# A helical minibinder against VAC14

An isoleucine sits on a helical face of the vertebrate Protein VAC14 homolog, among alanines and leucines bordered by charged side chains. A 67-residue minibinder was modelled against this face. All structures and outcomes described here came from computation, and none was measured.

Target sequence: MNTEKDLSPLTPTIVRSLNDKMYEKRKVAALEIEKLVREFVSQNNAPLVKCLIQVLSQEFALSLQPHSRKGGLIGLAACAIGLGKVRPLDTVGVDVSCPVMFALY

Starting binder: QQQSLSAAQRRRRRRRLARRFSRGRREAVEEAFEFIHMRSPAMGLSPEEQEELEEAAIKIFEAIIAQ

The predicted pose of the binder on its target:
Amino acid sequence: MNTEKDLSPLTPTIVRSLNDKMYEKRKVAALEIEKLVREFVSQNNAPLVKCLIQVLSQEFALSLQPHSRKGGLIGLAACAIGLGKVRPLDTVGVDVSCPVMFALY
Amino acid sequence: QQQSLSAAQRRRRRRRLARRFSRGRREAVEEAFEFIHMRSPAMGLSPEEQEELEEAAIKIFEAIIAQ
């Protein structure tokens, strides 16, 4: 039961680093997120990519905590990188994977 | 025809975008673009691909802020 730390697919270690006050820690977390996106794409697991983007948007980028906002935006940049390199956004169904992605058009 | 921006032009564009955000979010946006800049050469992205990636990130960031 993942009710307490249900920020899946983010691991607790990634979550801690993404919320860190030090840019270097948030950068490391973003690199891990980029790797996760590539893995999910290679597995054709669009639902997990969508879930990851939703968590980063809702729990980080829209947070009232300044470091969480920084973590959210750098994490979403990592998602864009992972999707864009392997699958251009227009070929991965950006409009079907997440409400945040609607703004891409 | 090639439609790419120089590094200086991209820096100016990012700064204009950042000014549209609240002060606290401005730093987050700049940090996110630094990450994109660091990753783009390592991935071998063309200047056009990097512009597309930056534009996609901008639209994501704007959608979040409009919330």

That isoleucine, target Ile81, lay against binder Phe35, Arg39, Met43 and Leu53. The binder's second helix formed salt bridges with target Arg26, Glu34 and Lys70, while its third helix covered target Leu62, Leu76 and Ala80. Each step altered the current lead, initially the starting binder, and was compared with it.

## The second helix over Leu73, Ala77 and Ile81

Ile36Val was predicted to be tolerated. Binder Ile36 had packed against target Ala77, whereas the shorter valine only grazed Ala77 and Ile81. Close packing here appeared dispensable, but nothing was gained and the lead stayed as it was.

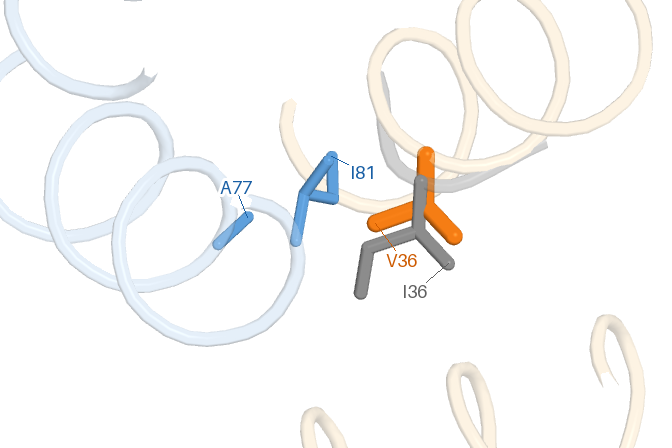
Ile36Val beside target Ala77 and Ile81, with the old side chain in gray, the new one in orange and target residues in blue. In every panel, a dashed line is a polar contact in that particular model; the text goes by what most predictions agree on, which may be fewer bonds.

Ala32Ile + Phe61Tyr reduced predicted binding. Both original binder residues had rested on target Leu73, and the variant could not be placed reliably. A branched side chain may have crowded position 32, or a hydroxyl may have suited the nonpolar surroundings of position 61 poorly; the pair could not distinguish these possibilities.

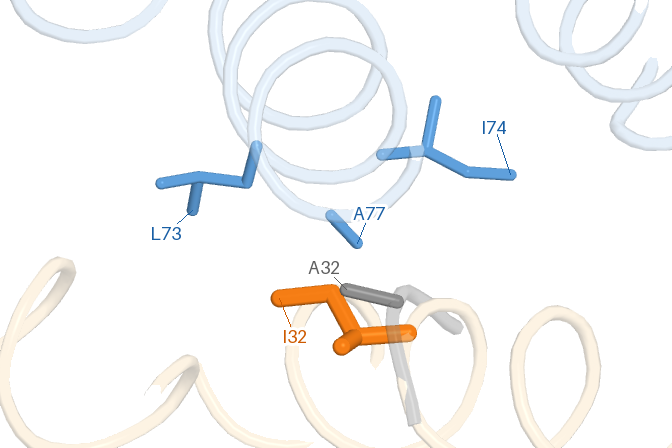
Ala32Ile with target Leu73, Ile74 and Ala77.

Phe35Val was predicted to be damaging. The binder's ring had spanned a pocket formed by target Lys27, Ala30, Leu31, Ile74, Ala78 and Ile81. Valine reached only Ile74, suggesting that hydrophobicity was insufficient without the size to fill the space.

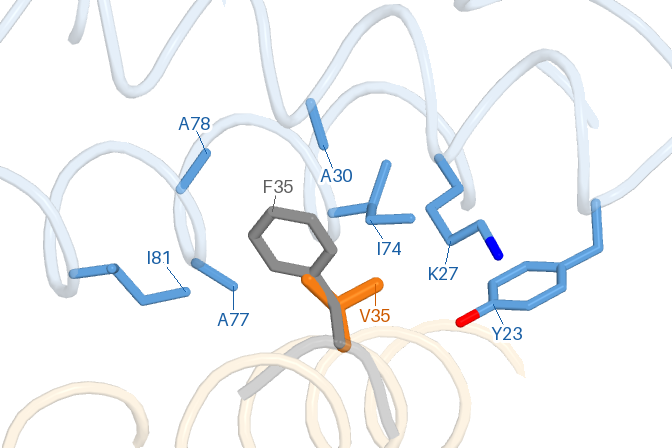
Phe35Val among target Lys27, Ala30, Ile74, Ala78 and Ile81.

## The rim near Ala80 and Ala103, and the central pocket

Ala56Arg improved predicted binding and became the current lead. Binder Ala56 had touched target Leu89. Arginine instead packed against target Leu104 and hydrogen-bonded to the backbone of Ala80, near the end of a helix, where exposed carbonyls can accept such bonds.

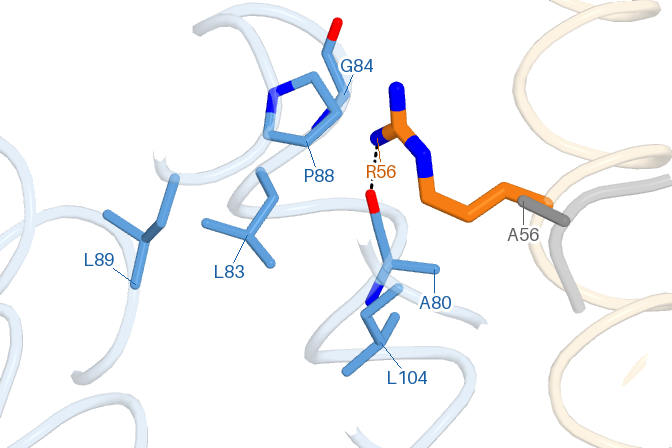
Ala56Arg near target Ala80, Gly84, Leu89 and Leu104.

With Phe35Trp + Ala63Phe, predicted binding fell. Tryptophan kept the binder's pocket contacts and added target Glu34 and Ala77, while position 63 shifted from target Pro99 and Val100 to Val100 and Ala103. Broader contact evidently did not ensure a better fit, although either enlargement could have been responsible.

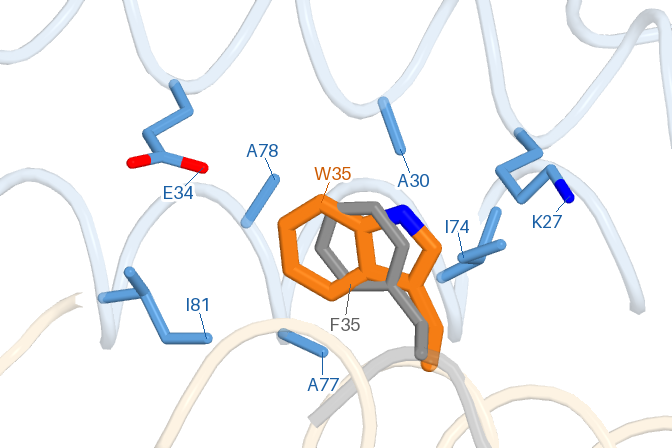
Phe35Trp among target Lys27, Ala30, Glu34, Ile74, Ala77 and Ile81.

Arg56His left predicted binding unchanged, and arginine was retained. Histidine made no persistent contact with the target, giving up both the Ala80 hydrogen bond and the Leu104 packing. Those contacts therefore did not fully explain arginine's earlier advantage over alanine.

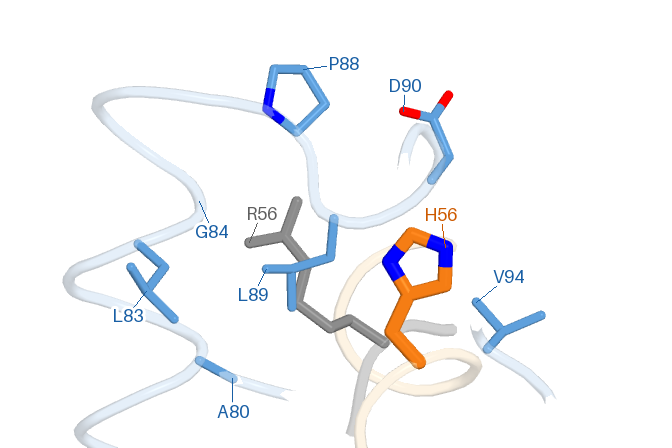
Arg56His near target Ala80, Leu83, Gly84 and Leu89.

His37Ile + Lys59Arg was predicted to be advantageous, and both substitutions were carried forward. Binder position 37 had no lasting target contact before or after. Lys59 had only brushed target Ala103, whereas arginine hydrogen-bonded to its backbone. That bond was a plausible contributor, but an effect of Ile37 on the binder's own helix could not be excluded.

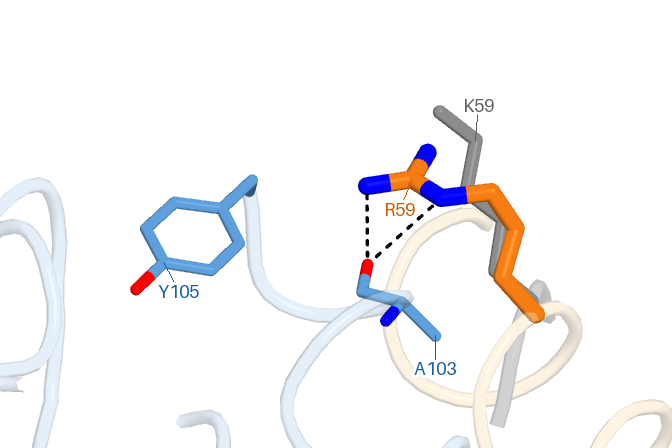
Lys59Arg beside target Ala103 and Tyr105.

## The polar edges and the pocket between them

Arg39Asn sharply reduced predicted binding. Binder Arg39 had laid its long side chain against target Leu31, Glu34 and Ile81 and formed a salt bridge with Glu34, despite the nearby positive charge of target Arg38. Asparagine kept Ile81 contact and hydrogen-bonded to Glu34, but lost Leu31 and the charge pairing. Binder Met38 also left target Lys27. Both length and charge probably mattered.

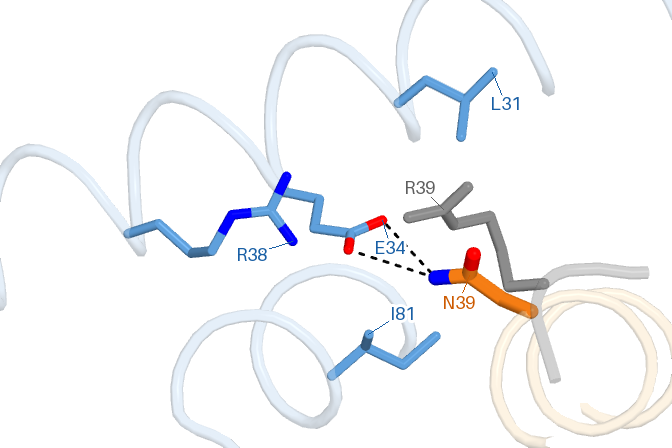
Arg39Asn with target Leu31, Glu34, Arg38 and Ile81.

Glu31Ala + Ile36Val + Arg56Gly was predicted to be severely damaging. No dependable binding arrangement emerged. In the lead, binder Glu31 had paired with target Arg26 and packed against Tyr23 and Lys70, Ile36 had met Ala77, and Arg56 had touched Leu104 and bonded to the Gly84 backbone. Since Val36 had been tolerated earlier, the lost salt bridge and a helix-weakening glycine were the likelier causes.

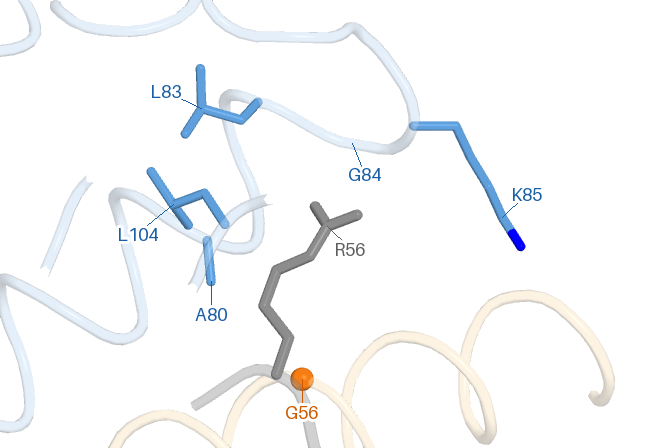
Arg56Gly near target Ala80, Gly84 and Leu104, with the variant laid onto the earlier design's pose.

Predicted binding was reduced by Phe35Met. Methionine preserved most of the binder's pocket contacts, including target Ile74 and Ile81, but missed Lys27. Together with the valine result, this suggested that a flat, rigid ring filled the pocket better than an aliphatic side chain.

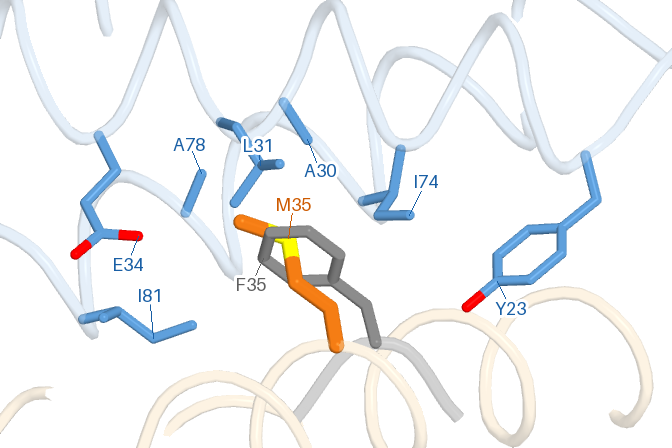
Phe35Met among target Ala30, Leu31, Ile74, Ala78 and Ile81.

Gly24Asp + Phe35Trp + Ile64Tyr also lowered predicted binding. Binder Asp24 packed against target Arg69 and hydrogen-bonded to it through its own backbone, where glycine had made only glancing contact. Tryptophan, however, lost target Ala78 and Ile81. Tyr64 kept target Ser57 but exchanged Leu62, Leu76 and Val100 for Ile53, Val94 and a bond to the Gly93 backbone. The larger rings may have fitted poorly, though neither was tested alone.

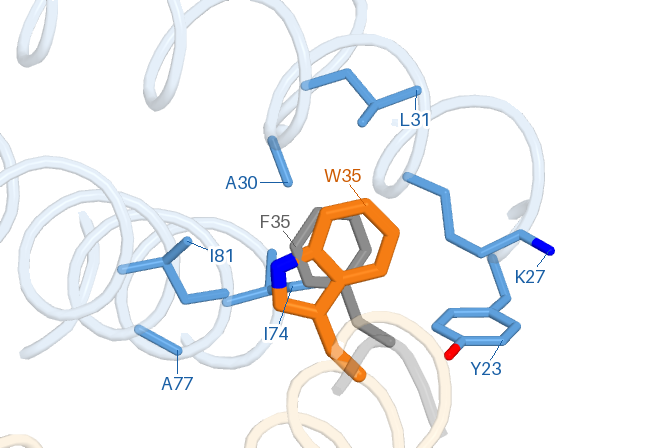
Phe35Trp with target Lys27, Ala30, Leu31, Ile74 and Ile81.

Arg25Glu + Arg39Met was predicted to be damaging. Binder Glu25 replaced a like-charge encounter with target Arg69 by a salt bridge. Met39 retained packing against target Leu31, Glu34 and Ile81 but could not pair with Glu34. Elsewhere, binder Glu27 lost its bridge to target Lys70, and Ala28 and Ala32 left target Leu73. The new ion pair apparently did not offset these losses.

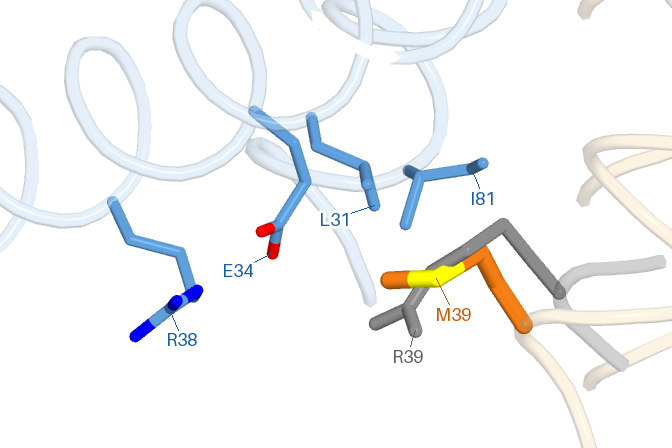
Arg39Met beside target Leu31, Glu34, Arg38 and Ile81.

## The third helix along Leu76, Ala80 and Val100

Ala32Thr + Ile36Met + Ile60Asn greatly reduced predicted binding. The binder shifted on the target, although Thr32 still met Leu73 and Met36 still met Ala77. Binder Ile60 had packed against target Leu76, Val100 and Leu104, while asparagine only skimmed Asp95 and Cys98. Putting a polar amide on that hydrophobic patch was the most likely cause, though it was not isolated.

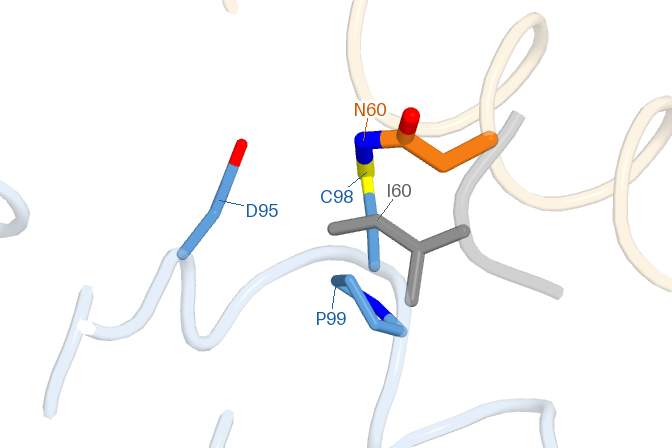
Ile60Asn near target Asp95, Cys98 and Pro99, with the old binder laid onto the new pose.

Leu53Met made no appreciable difference to predicted binding and was not adopted. Binder Leu53 had covered target Ala80 and Ile81; methionine moved to Gly84, while binder Ile36 picked up Ile81. This edge seemed to accommodate some hydrophobic rearrangement.

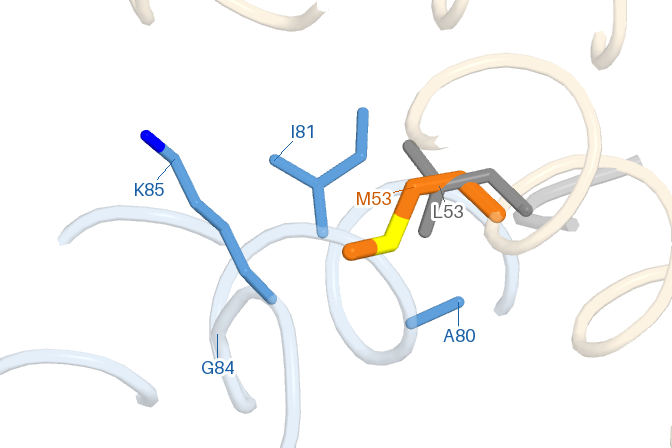
Leu53Met near target Ala80, Ile81 and Gly84.

Pro47Gly + Ile60Leu + Ile64Val improved predicted binding, and all three entered the current lead. Binder position 47 remained without steady target contact. Leu60 kept target Leu76, Val100 and Leu104, and Val64 kept Ser57, Leu62, Leu76 and Val100. Binder Phe61 additionally reached target Leu76. The helix may have seated better, but the largely unchanged contacts did not identify which substitution helped.

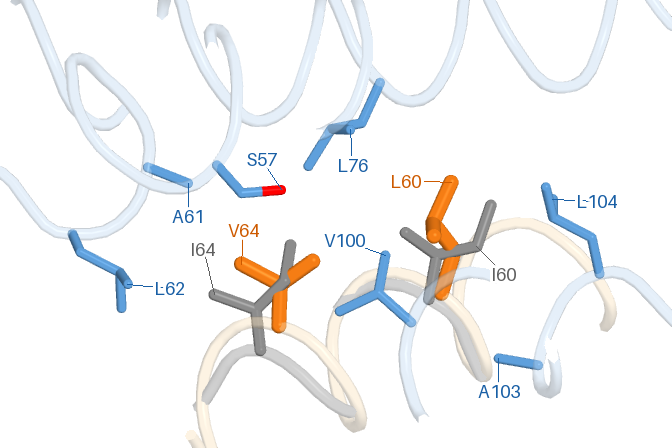
Ile60Leu and Ile64Val against target Ser57, Leu62, Leu76, Val100 and Leu104.

Glu27Arg + Ala32Asn + Leu53Phe was predicted to be strongly damaging. The model found no reliable placement for the variant. Binder Glu27 had paired with target Lys70, which arginine would be expected to repel. Ala32 had lain lightly against target Leu73, Ile74 and Ala77, an awkward setting for an amide, and phenylalanine added bulk where Leu53 had met Ala80 and Ile81. Any of these could have contributed.

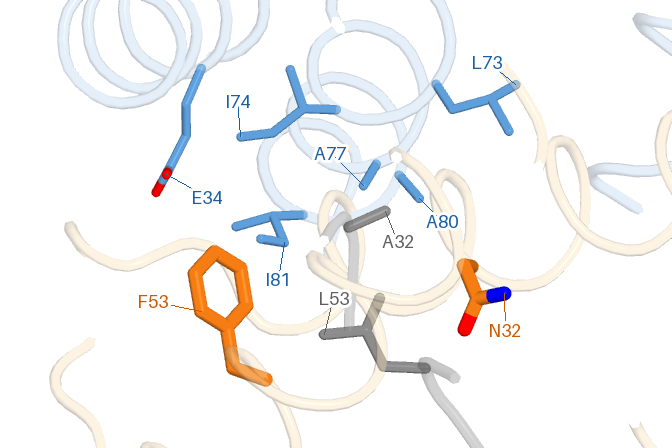
Leu53Phe and Ala32Asn near target Leu73, Ile74, Ala77, Ala80 and Ile81, with the variant laid onto the earlier design's pose.

## The whole interface

The best design carried His37Ile + Pro47Gly + Ala56Arg + Lys59Arg + Ile60Leu + Ile64Val. Its predicted binding was greatly improved over the starting binder, and its interface was modelled with confidence.

Final binder: QQQSLSAAQRRRRRRRLARRFSRGRREAVEEAFEFIIMRSPAMGLSGEEQEELEERAIRLFEAVIAQ

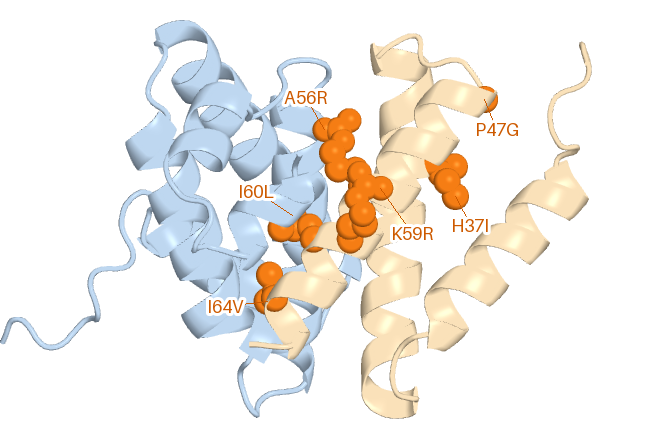
The final complex, with the target in pale blue, the binder in pale orange and side chains that differ from the start as orange spheres.

The predictions favored two anchors on the binder's second helix: phenylalanine at 35, in the pocket between target Lys27 and Ile81, and a long, positive side chain at 39, facing target Glu34. On the third helix, they favored aliphatic residues at 60 and 64, best as leucine and valine, over target Leu76 and Val100, with Phe61 beside them. Arginines at binder positions 56 and 59 suited the rim near target Ala80 and Ala103, although histidine served about as well at 56. The best design also kept binder Glu27 and Glu31 paired with target Lys70 and Arg26.

Binder positions 36 and 53 tolerated conservative hydrophobic substitutions. The clearest changes to avoid were valine or methionine at 35 and asparagine at 39. On weaker evidence from combined substitutions, the predictions also disfavored tryptophan at 35, anything larger than alanine at 32, glycine at 56, a polar residue at 60, tyrosine at 64 and removal of either paired glutamate.